Designing an antibody Fv against Stage V sporulation protein S

Target, Stage V sporulation protein S: MEAINGDKQVLRCKSSTDANKLAGSIHSTYQSNPTKDLFLRVIGAGALNQATKAVIISNKFFAKKGIVLAMQPSFQDTEDKTTVIELKVLFIRN

Starting antibody Fv: VH: QVQLQQSGPGLVKPSGTLSLTCAVSGASITSGAWWSWVRQSPGRGLEWIGGIYYDGYTLYSPSLKSRVTMSVDQPKNQFSLHLTSVTAADTAVYYCARDYRGFDYWGQGTLVTVSS VL: DIQLTQSPSSLSVSVGDRVTITCRASQAIYYYLAWYQQKPGKAPKLLLYADNTLQSGVPSRFSGSGSGTDFTLTISSLQPEDFATYYCQHDDFKSFFGGGTKVEIK

A model of the two together, with the target as the first chain:
Amino acid sequence: MEAINGDKQVLRCKSSTDANKLAGSIHSTYQSNPTKDLFLRVIGAGALNQATKAVIISNKFFAKKGIVLAMQPSFQDTEDKTTVIELKVLFIRN
Amino acid sequence: QVQLQQSGPGLVKPSGTLSLTCAVSGASITSGAWWSWVRQSPGRGLEWIGGIYYDGYTLYSPSLKSRVTMSVDQPKNQFSLHLTSVTAADTAVYYCARDYRGFDYWGQGTLVTVSS
Amino acid sequence: DIQLTQSPSSLSVSVGDRVTITCRASQAIYYYLAWYQQKPGKAPKLLLYADNTLQSGVPSRFSGSGSGTDFTLTISSLQPEDFATYYCQHDDFKSFFGGGTKVEIK
């Protein structure tokens, strides 16, 4: 999983994605670049389910740091004209 | 005031199971903290055993994960540790702790001796 | 997995001394180092978390510094109640403790 551009980071998610590993990637990406926007890109219901689970798991890890995770969904078009869902991960300090 | 009260036997036979419970008062176990167990053997430092979130999601120390289980009893506001197949090397003082921006509250400690 | 190495393993010091304890991590860690004080027969007490944030109720003579792999706990002027063993901890997904530093009277 890798960033698409310099001020936006995109992690791709498939229906086969391990939600625990994706949660780890969300955490390490935030630690490395806490000011950059983070998006989870999904195609189809299975991928959406795994991305949602990853955010649920990440939320537990961030809770003890006083941070709550939320998702802001959007439609995005890819270079090959495929419409996908991107979930912007919001890191909210309490 | 948050308090963690430990209970459980202080003597366990070799190859048996060490079982401890930590009762939480002054805070809810669902408060968004993690609930952890740590042990300390004589002459050794502190060793993290594992942590549990109130929904049952666990993380365990890599060195102990094959023998450790933890659980939460939300109605009783308690969490528990089970360590199987114990040997003399598991003799230690065991602590429960709340993990929220560090381990900010600790139980009083329980000396568990593994001996026939 | 993170291994933490504390040095020195023990110190002999006098009241009023400036005390420095180091903690070295086997790989870079960010924002999740904590420090604890433990007196005999008692549970550890949290002093600092998130590298250098002082826990409520802890005296300001305690401070933390460092980043990456090298971290330091400093007691600016040792008081009689500060004779204890001190532990560093990496408290992230999983948790790992240093081996401890015993601070004792000279």

The site is mostly helical, with target N20, H27 and Q31 in one stretch and target I57, K60, F61, A63, K64 and K65 in another. The heavy chain sits mainly around target K60, the light chain reaches target H27 and Q31, and both meet target F61, K64 and K65.

Binder residues are marked heavy or light, and numbering runs sequentially along each chain. All structures and binding effects here are predicted by computation, not measured in a laboratory. Each step makes one or more swaps in the parent sequence, meaning the best design so far.

1. Heavy Y53->D versus the parent sequence: a large advantage to the parent in predicted binding. The tyrosine, in CDR-H2, rests against target K60 and A63. Aspartate might seem a natural partner for the lysine, but the variant cannot be placed reliably on the target. A short, charged side chain probably cannot replace the broad surface of the ring.

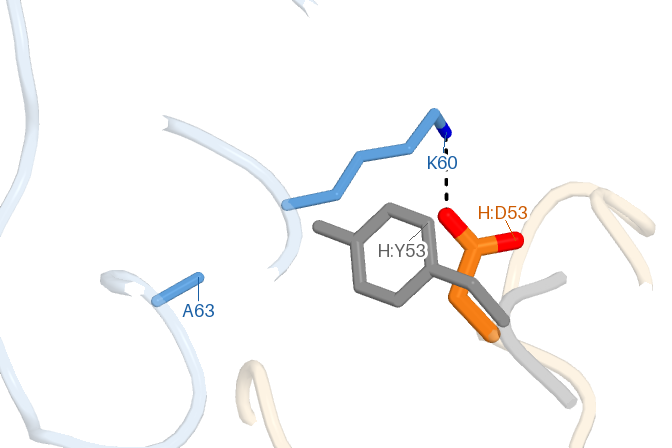
Heavy Y53->D beside target K60 and A63, with the old side chain gray, the new one orange and target residues blue. Here and below, any dashes link polar atoms that lie close in one sampled model; a bond that most other predictions lack is treated as absent in the text.

2. Summary for heavy L59->E: a predicted setback. This CDR-H2 leucine touches target F61, whereas glutamate finds no lasting partner. Heavy W34 also loses target F61, and heavy Y57 loses its hydrogen bond to target N20. New contacts elsewhere, including a hydrogen bond from heavy Y100 to target N94, apparently do not make up for disturbing the hydrophobic patch.

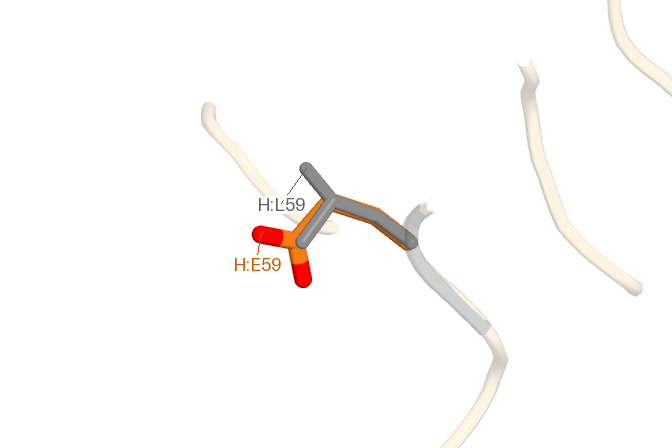
Heavy L59->E, with the old binder laid onto the new pose.

3. Following heavy G32->V + heavy Y57->H, the modelled complex is far less stable. Heavy G32, in CDR-H1, only grazes target A63 and K64. Heavy Y57, in CDR-H2, hydrogen-bonds to target N20 and lies against I57, K60 and F61. The variant has no dependable pose. Losing the tyrosine is a plausible cause, but the two swaps cannot be separated here.

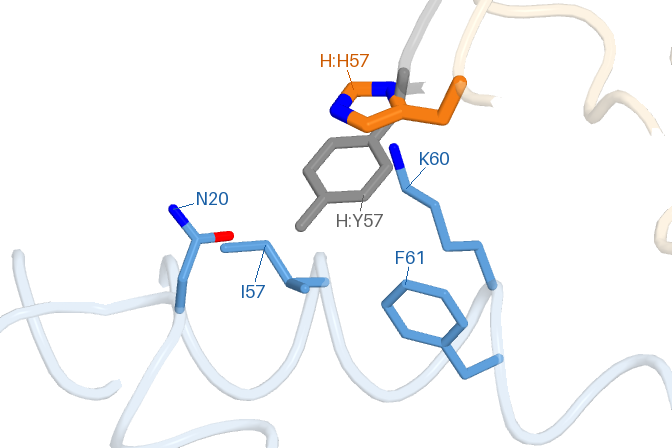
Heavy Y57->H with target N20, I57, K60 and F61.

4. Light D92->E is expected to leave the antibody binding less tightly. The CDR-L3 aspartate hydrogen-bonds to target H27 and, through its backbone, to target K64. Glutamate merely leans on the histidine, and neighbouring light D91 loses its backbone hydrogen bond to target K65. Since the charge is unchanged, the extra length is the likely problem.

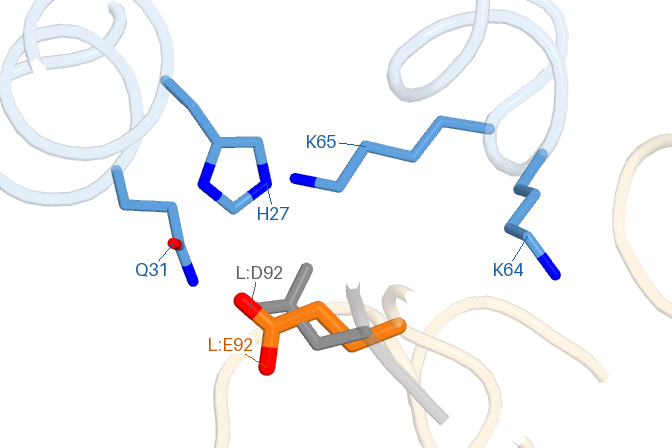
Light D92->E with target H27, Q31, K64 and K65.

5. Light Y31->I + light D92->G is predicted to be a strongly affinity-enhancing change. In CDR-L1, light Y31 has no stable contact, while isoleucine reaches target Y30. Glycine gives up the hydrogen bond to target H27 but keeps the backbone bond to target K64. Light Y30 now bonds backbone to backbone with target Q31 and settles against S32 and P34. Removing a side chain may let the light loops seat better, though this step isolates neither swap. Both enter the parent sequence.

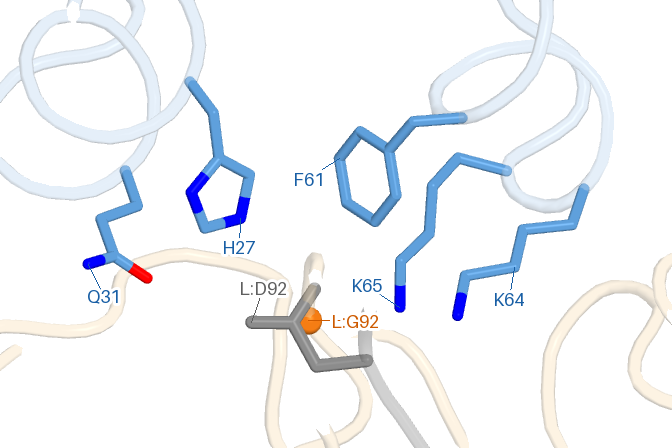
Light D92->G with target H27, Q31, F61, K64 and K65.

6. Heavy Y53->T + heavy Y57->F + heavy R101->M versus the parent sequence: the parent is far ahead in computed binding. Threonine removes a ring that rests on target K60, and phenylalanine lacks the hydroxyl for bonding to target N20. Methionine replaces a CDR-H3 arginine that lies along target K65 and shares a backbone hydrogen bond with target K64. With no trustworthy pose for the variant, the loss cannot be assigned to any one swap.

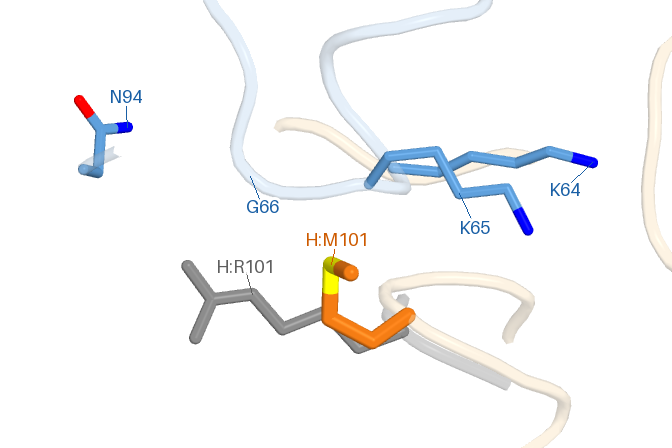
Heavy R101->M, overlaid on the parent's pose, with target K64, K65, G66 and N94.

7. In summary, light Y30->H is a setback for predicted binding. The tyrosine spreads across target Q31, S32, N33 and P34, and its backbone bonds to that of Q31. Histidine retains only target P34, and hydrogen bonds from light H90 to target Q31 and light F93 to target H27 also disappear. The smaller, more polar ring seems to cover this edge poorly.

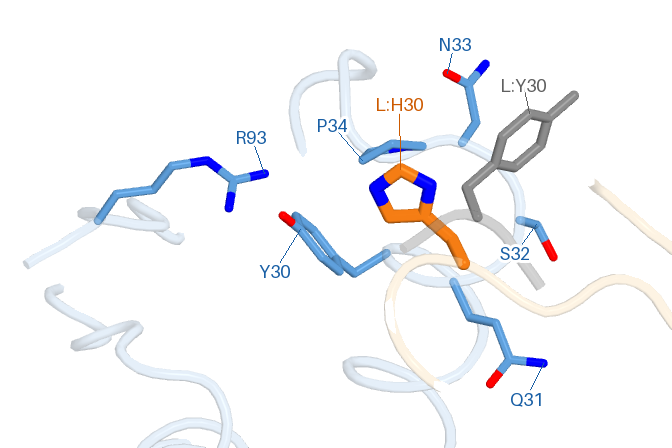
Light Y30->H with target Y30, Q31, S32, N33, P34 and R93.

8. Following light Y32->W + light D91->S, the complex is computed to be less stable. Tryptophan, in CDR-L1, still touches target Y30, Q31 and K65, but loses the tyrosine's hydrogen bond and packing with target H27. Serine hydrogen-bonds to target K65 but, being neutral, cannot keep the aspartate's salt bridges to target K64 and K65. Either loss could explain the result.

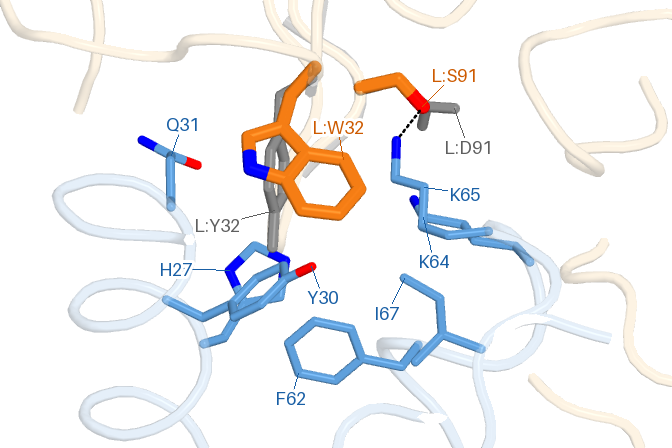
Light Y32->W + light D91->S with target residues including H27, Q31, K64 and K65.

9. Light F93->V probably leaves the antibody binding more tightly, according to the prediction. Both CDR-L3 side chains sit against target H27 and F61, and valine loses a backbone hydrogen bond to that histidine. The contacts therefore do not explain the gain, although a compact hydrophobic group may fit more easily. Light V93 is carried forward.

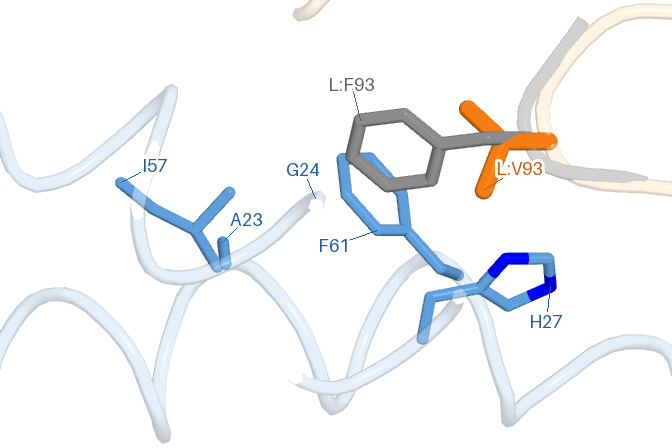
Light F93->V with target A23, G24, H27, I57 and F61.

10. Heavy Y54->E + light G92->D is a change predicted to reduce affinity sharply. Neither residue at heavy 54, in CDR-H2, keeps hold of the target. The restored aspartate adds a hydrogen bond and packing with target H27, while light Y30 slips off target S32. These small shifts do not account for so large a drop, and either swap may contribute.

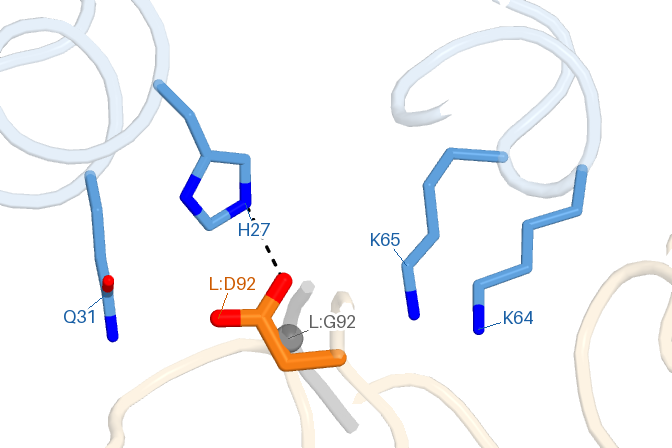
Light G92->D with target H27, Q31, K64 and K65.

11. Heavy G32->D + light G92->D + light V93->L versus the parent sequence: predicted binding heavily favors the parent. Locally the swaps look productive. Heavy D32 firms up a glancing contact with target A63, light D92 adds hydrogen bonds to target H27 and Q31 and a salt bridge to K65, and leucine keeps valine's partners. However, heavy Y57 loses target N20 and I57, and heavy L59 loses target F61. Gains on one side may come at a greater cost to CDR-H2.

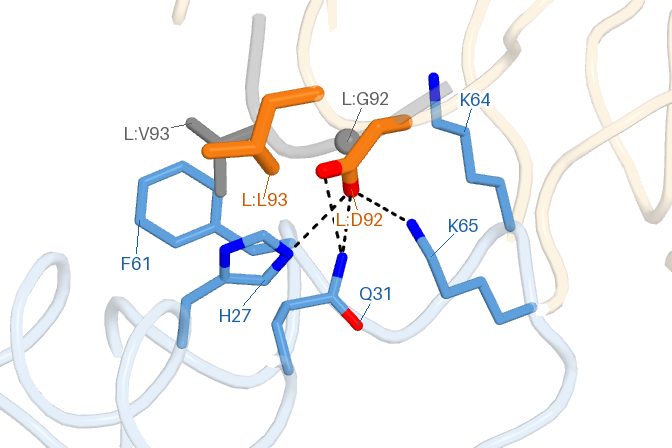
Light G92->D + light V93->L with target H27, Q31, F61, K64 and K65.

12. Summary for heavy Y57->I: a setback in modelled binding. Isoleucine stays against target K60 but loses the hydrogen bond to target N20 and the packing on I57 and F61. Heavy L59 also parts from target F61. Hydrophobicity alone appears insufficient without the reach and hydroxyl of tyrosine.

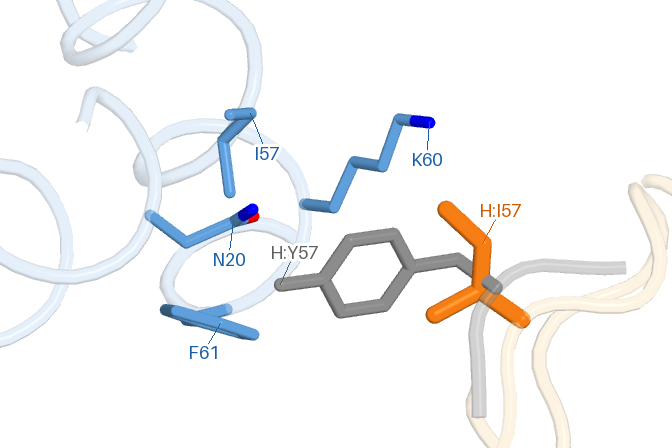
Heavy Y57->I with target N20, I57, K60 and F61.

13. Following heavy Y57->N, the predicted complex is much less stable. Of the tyrosine's contacts, only a faint brush with target K60 remains, and heavy Y53 loses target A63. Small, polar asparagine costs more than isoleucine does, which suggests that nonpolar bulk supplies part of what this position needs.

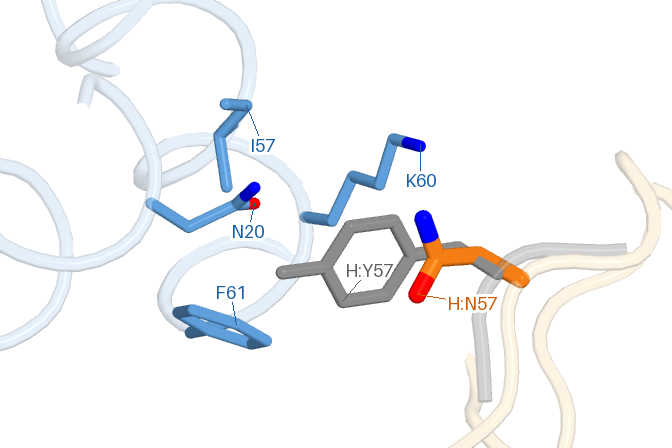
Heavy Y57->N with target N20, I57, K60 and F61.

14. Light G92->D, on its own, is expected to leave the antibody binding less tightly. Aspartate keeps the backbone bond to target K64 and adds hydrogen bonds to target H27 and Q31. Meanwhile, light Y32 stops packing against that histidine, and light H90 loses its bond to that glutamine. This isolates glycine as the better residue. Together with step 4, it suggests that a growing side chain here interferes with its neighbours, even when it makes bonds of its own.

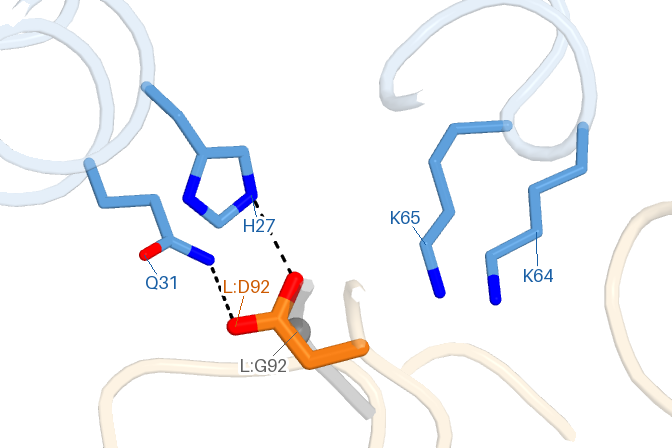
Light G92->D with target H27, Q31, K64 and K65.

15. Heavy G32->D + light Y32->E + light D51->A is computed to be an affinity-enhancing change. Heavy D32 rests on target A63, which glycine only skims. Light E32 loses the ring's packing on target H27 but keeps a hydrogen bond to it, still touches target Q31 and K65, and adds a salt bridge to K65. Light D91 gives up its own bridge to that lysine, and light H90 its bond to target Q31. Light 51, in CDR-L2, has no stable contact either way. The new charge pair may help, but no swap is isolated. All three are kept.

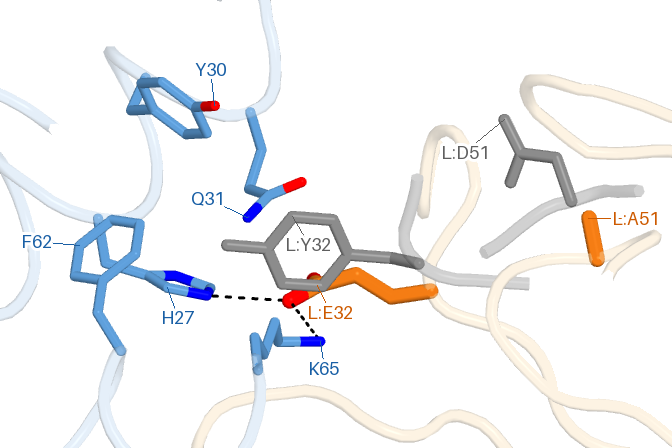
Light Y32->E + light D51->A with target H27, Y30, Q31, F62 and K65.

The best design comes from step 15 and is predicted, with a confidently modelled interface, to bind far better than the start. It carries heavy G32->D + light Y31->I + light Y32->E + light D51->A + light D92->G + light F93->V.

Final sequence: VH: QVQLQQSGPGLVKPSGTLSLTCAVSGASITSDAWWSWVRQSPGRGLEWIGGIYYDGYTLYSPSLKSRVTMSVDQPKNQFSLHLTSVTAADTAVYYCARDYRGFDYWGQGTLVTVSS VL: DIQLTQSPSSLSVSVGDRVTITCRASQAIYIELAWYQQKPGKAPKLLLYAANTLQSGVPSRFSGSGSGTDFTLTISSLQPEDFATYYCQHDGVKSFFGGGTKVEIK

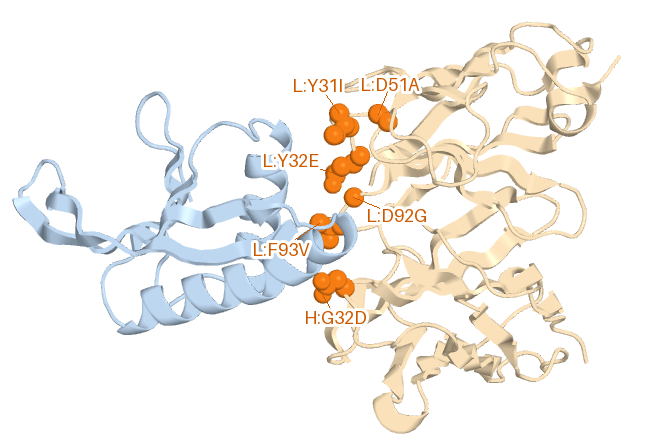
The whole final complex, with the target pale blue, the binder pale orange and side chains that differ from the start as orange spheres.

What does this target want? The predictions favor designs that meet its lysines with both charge and packing. Heavy D55 pairs with target K60, heavy D99 and light D91 with target K64, and light E32 with target K65, while the rings of heavy W34, Y53 and Y100 lie against target K60 or K64. Most of these roles are read from the structure and are not tested singly.

Single swaps favor tyrosine at heavy 53, heavy 57 and light 30, hydrophobic leucine at heavy 59, glycine at light 92 and compact valine at light 93. The predictions argue against shrinking those tyrosines, and against acids at heavy 53, heavy 59 or light 92, despite the lysine-rich site. They also disfavor new hydrogen bonds that come at the expense of established contacts around target H27 and F61.